# Substitutions in a minibinder against a Dentipellis protein-tyrosine-phosphatase

The target was a protein-tyrosine-phosphatase from Dentipellis, possibly a single domain of it.

Target sequence: MVLWSNIDTIVDGRLFLGSLPAAESIYSLEQHRITHVLSVCTESIPQRPYIFHMQVPVEDDERANLLGWFPSTCQFIENAMQSGGVVLVHSLHGISRAAAVVAAYLMFKKGFNSYGAQYAVHGCRPYVKPNDGFKDQLRTFESFLFTEANCDPIQQGHTCPRRSMK

Starting minibinder: MSGEEFEEALERARRRFKRDAGDELSDEQIDEIYRDMREMVKRGNITFESLKEYIRSKGLEVDHDLLGNVAHLAPAIRDVLREMRRQ

Folding the sequences together gives this model.
Amino acid sequence: MVLWSNIDTIVDGRLFLGSLPAAESIYSLEQHRITHVLSVCTESIPQRPYIFHMQVPVEDDERANLLGWFPSTCQFIENAMQSGGVVLVHSLHGISRAAAVVAAYLMFKKGFNSYGAQYAVHGCRPYVKPNDGFKDQLRTFESFLFTEANCDPIQQGHTCPRRSMK
Amino acid sequence: MSGEEFEEALERARRRFKRDAGDELSDEQIDEIYRDMREMVKRGNITFESLKEYIRSKGLEVDHDLLGNVAHLAPAIRDVLREMRRQ
């Protein structure tokens, strides 16, 4: 039996994290009003009208390169958010790859450091565990964010507003 | 940490880059990028945009794998060089 849902809320009504079954389920996409899907996996999903889709074709492997994708994935999510869209970020299981991509976005947009972003995602979907290579890549991404825009890392909180509050 | 230990840490960073990028780049290109990254991190001008611009300046396509490999290399070098200055 699956202990966790295929889809969990990261930002209420706007950003979701899930598994491949959630991305393949038209009912799940419609229930959450998903307009944008970001697949962080090698598996394909059905092409659907009115769904904007980006695929990051990487394996859940410590040597897989997400770091070079983070500028693009952060931009895809941000563009969707600015246009009033609703984003699902998913991988095969929604445990490692997709969780790392969501964490990178929280660092980019909300000013979390790498630990805080991972903690916040975990508060929303407790099953998540980015592999150690992705954790290292998130720390490297943090160093770029500090250098470019901010000398002082923002520690806004470690929590998803809806889940970690309770 | 001794000077020899710092140079070995820098060499580990170069070897990792070669391992990760070596199927797409010649040994000469790898050594050139490594040397260029050492100079860039000394000047403190490493951002994703400056790395993309650098890759293009070498006549290479900016793809996500190469960008990620260079983006991992530059901070690794920077961290070693900062520790060397602290000594």
């Amino acid at each position: 039996m699956v202990l966790w849902s295929n889809i969990d809320t990261i930002v209420d009504g706007r950003l979701f994290l899930g598994s491949l079954p959630a991305a393949e389920s038209i009912y799940s996409l419609e229930q959450h009003r998903i307009t944008h899907v970001l697949s962080v996996c090698t598996e394909s999903i059905p092409q659907r009208p009115y769904i904007f889709h980006m695929q990051v074709p990487v394996e859940d492997d410590e040597r897989a390169n997400l770091l070079g994708w983070f500028p693009s994935t952060c931009q895809f999510i941000e563009n969707a958010m600015q246009s009033g869209g609703v984003v699902l970020v998913h991988s095969l299981h929604g445990i490692s790859r997709a969780a790392a991509v969501v964490a990178a976005y929280l660092m980019f947009k909300k000013g979390f450091n790498s630990y805080g972003a991972q903690y916040a995602v975990h508060g929303c979907r407790p099953y998540v565990k980015p592999n150690d290579g992705f954790k290292d890549q998130l720390r490297t991404f943090e160093s770029f964010l500090f250098t470019e825009a901010n000398c002082d890392p923002i520690q806004q909180g470690h929590t998803c507003p809806r889940r970690s509050m309770k | 940490m001794s000077g020899e230990e710092f140079e070995e840490a820098l060499e580990r960073a170069r070897r990792r880059f070669k391992r990760d990028a070596g199927d797409e780049l010649s040994d000469e290109q790898i050594d050139e990028i490594y040397r260029d990254m050492r100079e860039m991190v000394k000047r403190g001008n490493i951002t994703f945009e400056s790395l993309k611009e650098y890759i293009r300046s070498k006549g290479l396509e900016v793809d996500h794998d190469l960008l990620g490999n260079v983006a991992h290399l530059a901070p690794a070098i920077r961290d070693v060089l900062r520790e060397m200055r602290r000594q």

All structures and binding effects described here were computed, and none was measured.

## H64R and G68A

Both substitutions lay in binder helix 4. His64 packed against target Gly68 and Trp69 and hydrogen-bonded to Ser72 and, through the backbone, to Asn65. The binder's own Gly68 only grazed target Asn65, Leu67 and Gly68.

Predicted binding was greatly reduced, and the starting design remained the reference. The mutant could not be placed reliably on the target. A long, charged arginine or an added methyl group may have crowded this close approach.

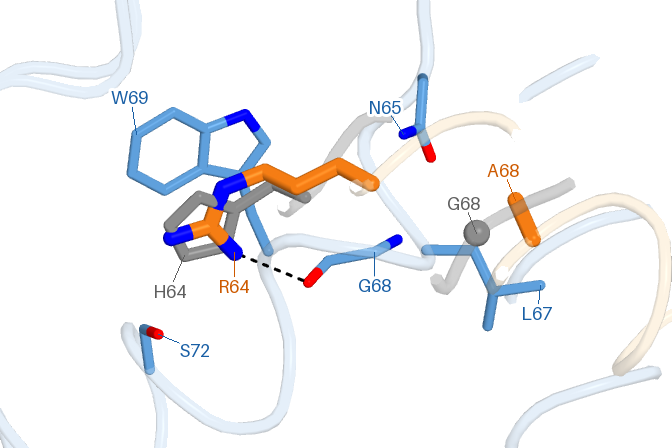
H64R and G68A near target Asn65, Gly68 and Trp69, with old side chains gray, new ones orange and target residues blue. The close-ups each come from a single predicted structure, whose polar contacts are dashed; the text goes by what most predictions agree on, which may be fewer bonds.

## P75A

Binder Pro75, within helix 4, rested against target Phe144.

The predicted effect was positive, and this mutant became the reference. Ala75 only brushed target Thr140, Ser143 and Phe144. However, binder Arg78 now packed on Ser143 and hydrogen-bonded to its backbone, and binder Asn69 bonded to target Asn65, while His64 lost its backbone bond there. Proline lacks the amide hydrogen that a helix uses, so alanine probably let helix 4 settle more favorably.

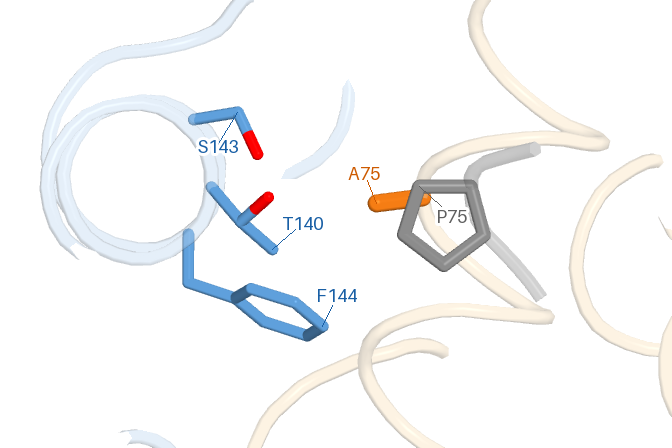
P75A beside target Thr140, Ser143 and Phe144.

## A71T and R78Y

In helix 4, binder Ala71 packed against target Leu67 and Phe144. Arg78 lay against target Ser143 and hydrogen-bonded to it, backbone included, and to Thr147.

The pair was predicted to be very harmful and was dropped. No dependable binding arrangement emerged. Threonine may have brought an unwelcome hydroxyl to a nonpolar patch, or tyrosine may have failed to replace the arginine's bonds.

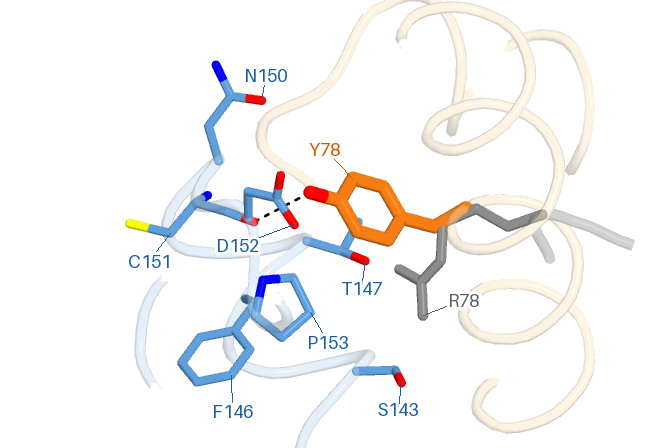
R78Y near target Ser143, Phe146 and Thr147.

## A71G and R82Y

This mutant removed the methyl group that binder Ala71 set against target Leu67 and Phe144. It also replaced Arg82, farther along helix 4, which skimmed target Thr147 and Glu148.

Predicted binding was reduced, so the reference stood. Gly71 hardly reached the target, Tyr82 made no lasting contact, and Arg78 lost its packing and backbone bond at target Ser143. Glycine plausibly left a gap and loosened the helix, though the tyrosine may have contributed.

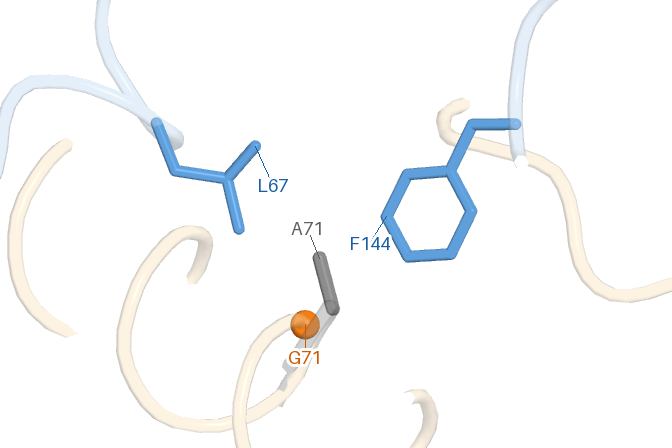
A71G opposite target Leu67 and Phe144.

## F48W and R78T

Binder Phe48, in helix 3, sat against a hydrophobic patch of target Leu67, Pro71, Phe141 and Phe144. Arg78 supplied hydrogen bonds to target Ser143 and Thr147.

The predicted effect was strongly negative, and neither substitution was kept. Trp48 touched the same residues as phenylalanine, but Thr78 had no stable partner. Binder Leu67 also came away from target Gly68, and Ala71 from target Leu67. Threonine was probably too short, and the larger ring may have propped the surfaces apart.

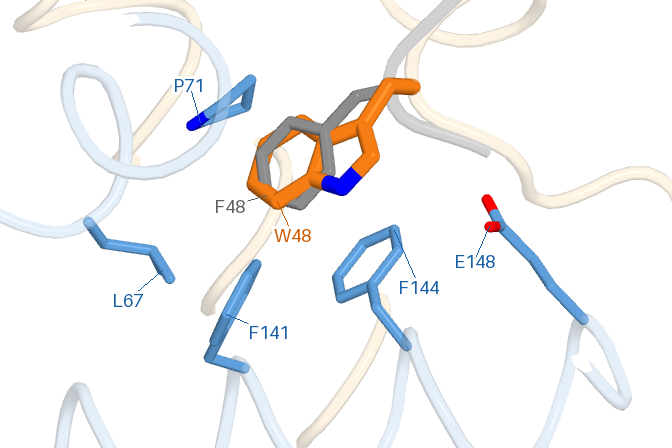
F48W among target Leu67, Pro71, Phe141 and Phe144.

## L51F, N69G and R82N

Binder Leu51, in helix 3, packed on target Phe144. In helix 4, Asn69 hydrogen-bonded to target Asn65, and Arg82 lightly touched Thr147 and Glu148.

Together these were predicted to be harmful, leaving the reference in place. Phe51 still met Phe144, but Gly69 and Asn82 held no persistent contacts, and the bonds from binder His64 and Asp65 to target Asn65 rearranged. The lost Asn69 bond or a more flexible helix could have been responsible.

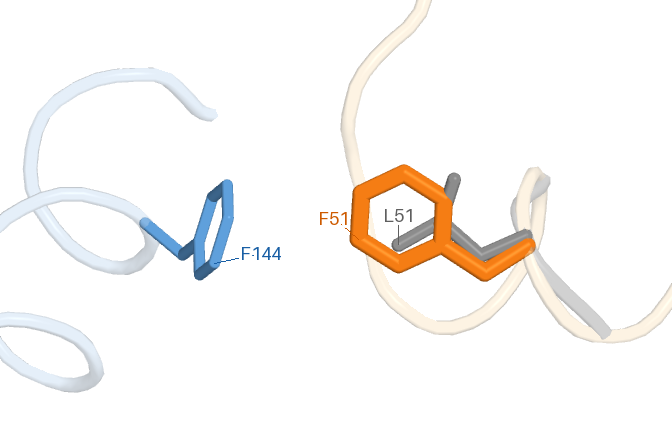
L51F next to target Phe144.

## F48Y and G68Q

Binder Phe48 contacted target Leu67, Pro71, Phe141 and Phe144, while binder Gly68 lay just within reach of target Asn65, Leu67 and Gly68.

Predicted binding was sharply reduced, and the mutant was discarded. Its position on the target was uncertain. Burying a tyrosine hydroxyl could have been costly. Alternatively, binder position 68 may have had no room for a side chain, which would also fit the earlier G68A mutant.

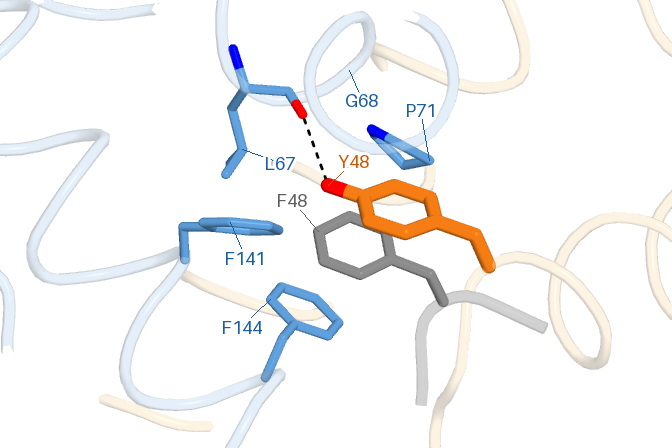
F48Y near target Leu67, Pro71, Phe141 and Phe144.

## R78K

Binder Arg78, which packed on target Ser143 and bonded to it and Thr147, was exchanged for another long, positive residue.

Predicted binding was essentially unchanged, and the reference kept its arginine. Lys78 still bonded to the Ser143 backbone and to Thr147, suggesting that a long hydrogen-bond donor sufficed without arginine's guanidinium group.

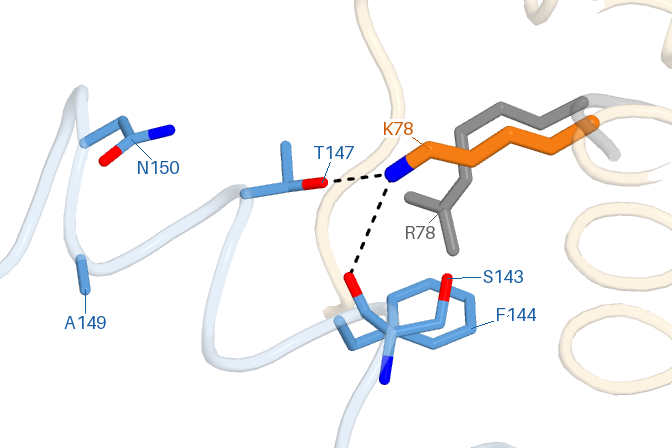
R78K beside target Ser143, Phe144 and Thr147.

## L51V, A71I and R78K

Binder Leu51 and Ala71 both touched target Phe144, with Ala71 also meeting target Leu67. Arg78 again started from its bonds to target Ser143 and Thr147.

This combination was predicted to be helpful and became the reference. The binder shifted on the target. Val51 stayed on Phe144, Ile71 additionally reached Pro71, and Lys78 bonded to the backbone of Ser143, Phe144 and Phe146. Binder Phe48 left target Leu67 for Cys74 and Phe108, and His64 regained its backbone bond to target Asn65 as Asp65 lost its own.

Because R78K alone had been neutral, the gain probably involved the hydrophobic substitutions. Isoleucine may have filled space that alanine left empty, with the smaller valine accommodating the shift, but neither was tested alone.

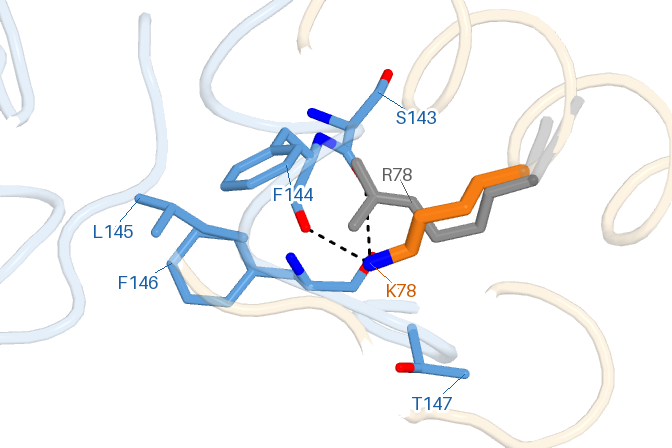
R78K near target Ser143, Phe144 and Phe146, with the old binder superimposed on the new pose.

## V51A and I71V

Both substitutions shortened side chains. Binder Val51 had packed on target Phe144, and Ile71 on target Leu67, Pro71 and Phe144.

The predicted effect was negative, so both original residues stayed. Ala51 lost steady contact and Val71 no longer reached Pro71. The binder moved again, drawing Phe48 away from target Cys74 and Phe108 and bringing its Arg19 against the like-charged target Arg63. The smaller side chains apparently underfilled the hydrophobic interface.

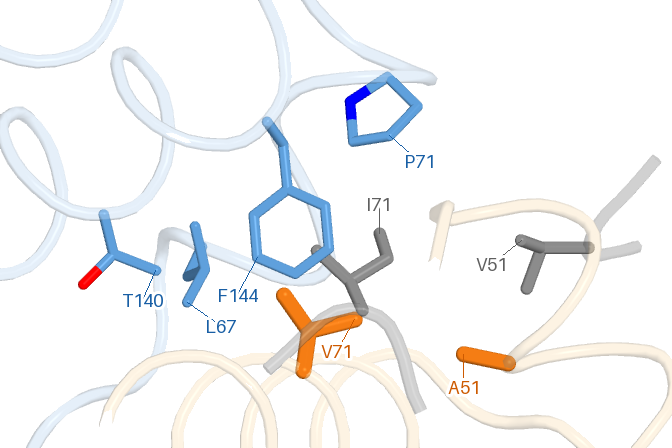
I71V and V51A with target Leu67, Pro71, Thr140 and Phe144.

## F48I and H64P

Binder Phe48 now contacted target Pro71, Cys74, Phe108, Phe141 and Phe144. His64 packed on target Gly68 and Trp69 and made a backbone bond to Asn65.

Predicted binding was improved, making this mutant the reference. Ile48 retained Pro71, Phe108 and Phe141, while Pro64 retained Trp69 and the Asn65 bond. The contacts, which only diminished, did not explain the gain. Isoleucine may have fitted more comfortably, or proline may have stiffened the beginning of helix 4, where it is better tolerated than in mid-helix.

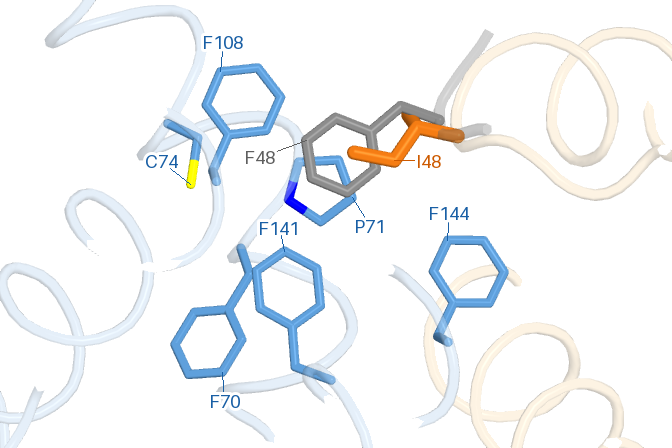
F48I among target Pro71, Cys74, Phe108, Phe141 and Phe144.

## I46A

Binder Ile46, in the loop before helix 3, leaned on target Phe144.

The substitution was predicted to be harmless, but offered no clear gain and was not adopted. Ala46 scarcely touched Phe144, and binder Arg82 took over the bond to the target Ser143 backbone from Lys78. This loop contact appeared dispensable.

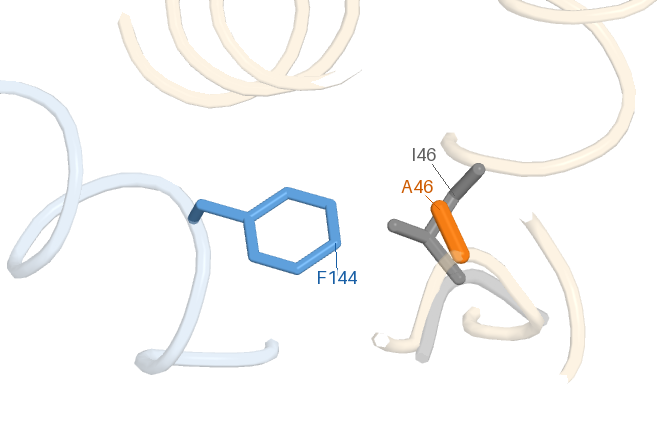
I46A beside target Phe144.

## P64I, L67I and A75N

All three positions lay in binder helix 4. Pro64 engaged target Asn65 and Trp69, Leu67 packed on target Pro71, and Ala75 sat against target Thr140, Ser143 and Phe144.

The predicted effect was severely negative, and the reference was retained. The mutant had no trustworthy docked structure. Branching next to the backbone at 64 or 67 may have disturbed the helix, or asparagine may have been too large and polar for position 75.

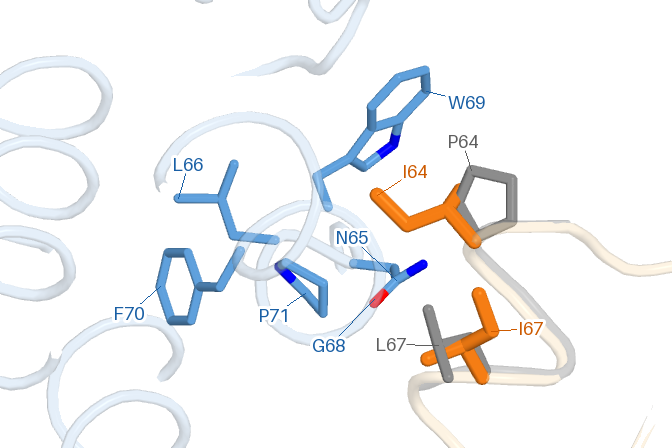
P64I and L67I near target Asn65, Trp69 and Pro71, with the mutant superimposed on the earlier design's pose.

## V41A and V80I

Neither binder Val41, in helix 2, nor Val80, in helix 4, touched the target consistently.

Predicted binding was greatly reduced, and both valines were kept. The new residues also stayed off the target, yet Ile48 lost target Phe108, Val51 lost Phe144, and Pro64 lost its bond to Asn65. New contacts with target Gly68 and Asn65 evidently did not compensate. Altered packing within the binder may have displaced its binding helices.

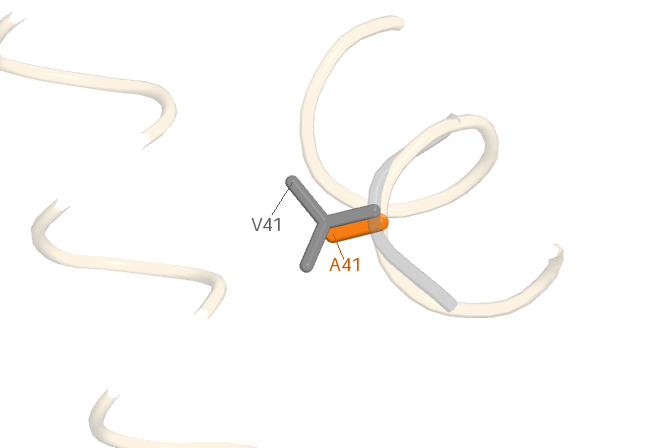
V41A, with the old binder superimposed on the new pose and no target residue close enough to draw.

## N45E and H72K

Binder Asn45, in a loop, had no regular target partner. His72, in helix 4, packed on target Leu67 and Thr140.

The predicted effect was negligible, and the reference did not change. Glu45 remained free of the target, while Lys72 kept only Leu67. Lysine's aliphatic stem probably stood in adequately for the ring.

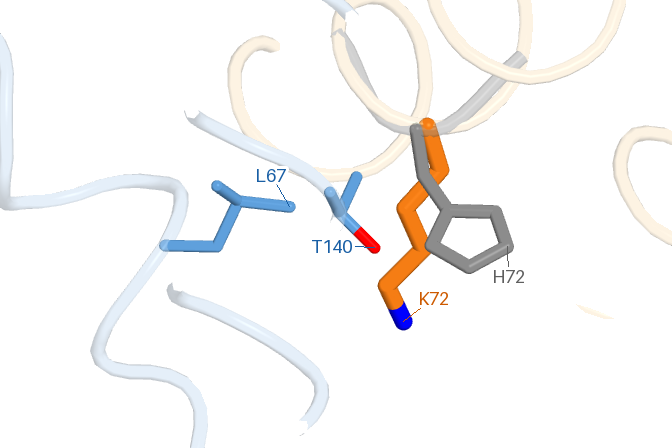
H72K near target Leu67 and Thr140.

## N69F and V80I

In this reference, binder Asn69 and Val80, both in helix 4, lacked sustained target contacts.

The pair was predicted to be highly harmful and was set aside. Neither replacement engaged the target, but binder His72 lost target Leu67, and Ala75 lost Thr140 and Ser143. V80I had now appeared in two badly affected mutants, hinting that its extra bulk disturbed helix 4, although it was never isolated.

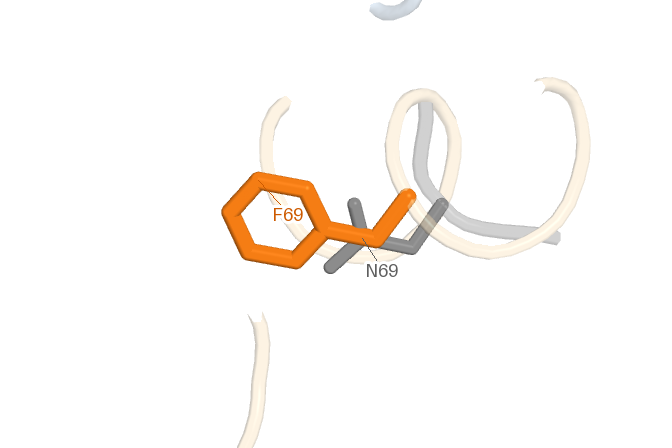
N69F, with no target residue near enough to be shown.

## P64N, L67Y and D79Y

Along helix 4, binder Pro64 met target Asn65 and Trp69, Leu67 touched target Pro71, and Asp79 hydrogen-bonded to target Ser143.

Predicted binding was heavily reduced, and the mutant was not carried forward. No convincing complex was obtained. Lost proline rigidity, crowding by tyrosine and removal of the aspartate's bond were all possible causes.

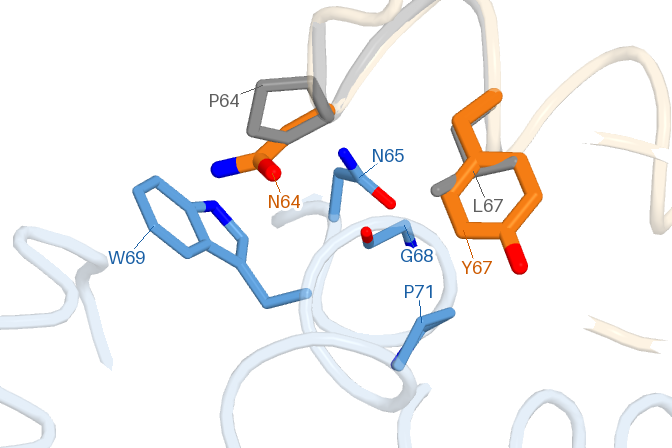
P64N and L67Y near target Asn65, Trp69 and Pro71, with the mutant overlaid on the earlier design's pose.

## The final design and what the target favored

The best design was the reference established by F48I and H64P, which also carried L51V, A71I, P75A and R78K. Its predicted binding was greatly improved over the start, and its interface was modelled with confidence.

Final minibinder: MSGEEFEEALERARRRFKRDAGDELSDEQIDEIYRDMREMVKRGNITIESVKEYIRSKGLEVDPDLLGNVIHLAAAIKDVLREMRRQ

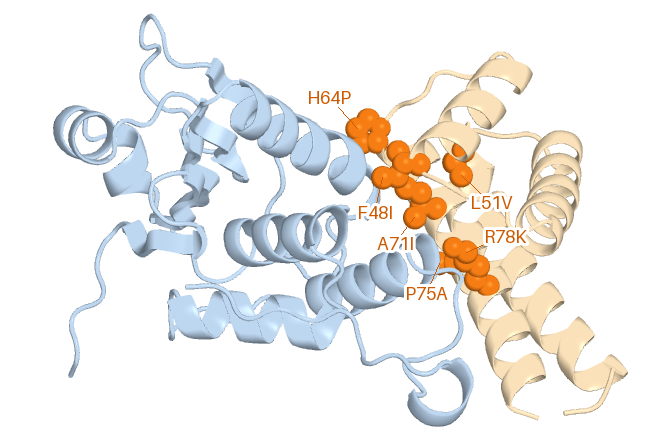
The final complex, with the target pale blue, the binder pale orange and side chains that differ from the start as orange spheres.

The predictions favored medium-sized aliphatic side chains against the target's hydrophobic patch. Binder Ile48 covered target Pro71, Phe108 and Phe141, Val51 met Phe144, and Ile71 spanned target Leu67, Pro71 and Phe144. Binder Leu67 and Ala74 added packing, and alanine was preferred to proline at 75, the only gain traced to a single substitution.

Polar contacts flanked this patch. At one end, binder Pro64 and Asp65 bonded to target Asn65, with the proline resting on Trp69. At the other, position 78 suited lysine or arginine reaching the target backbone around Ser143, supported by binder Asp79 and Arg82. Positions 45, 46 and 72 tolerated the changes tried.

The predictions disfavored mutants with larger aromatics at binder 48 or 51, alanine at 51, small or polar residues at 71, a side chain at 68, or threonine or tyrosine at 78. They also argued for preserving Val41 and Val80, although neither held a steady target contact. Each of these cautions came from combined substitutions, so the blame on any one residue remained an inference.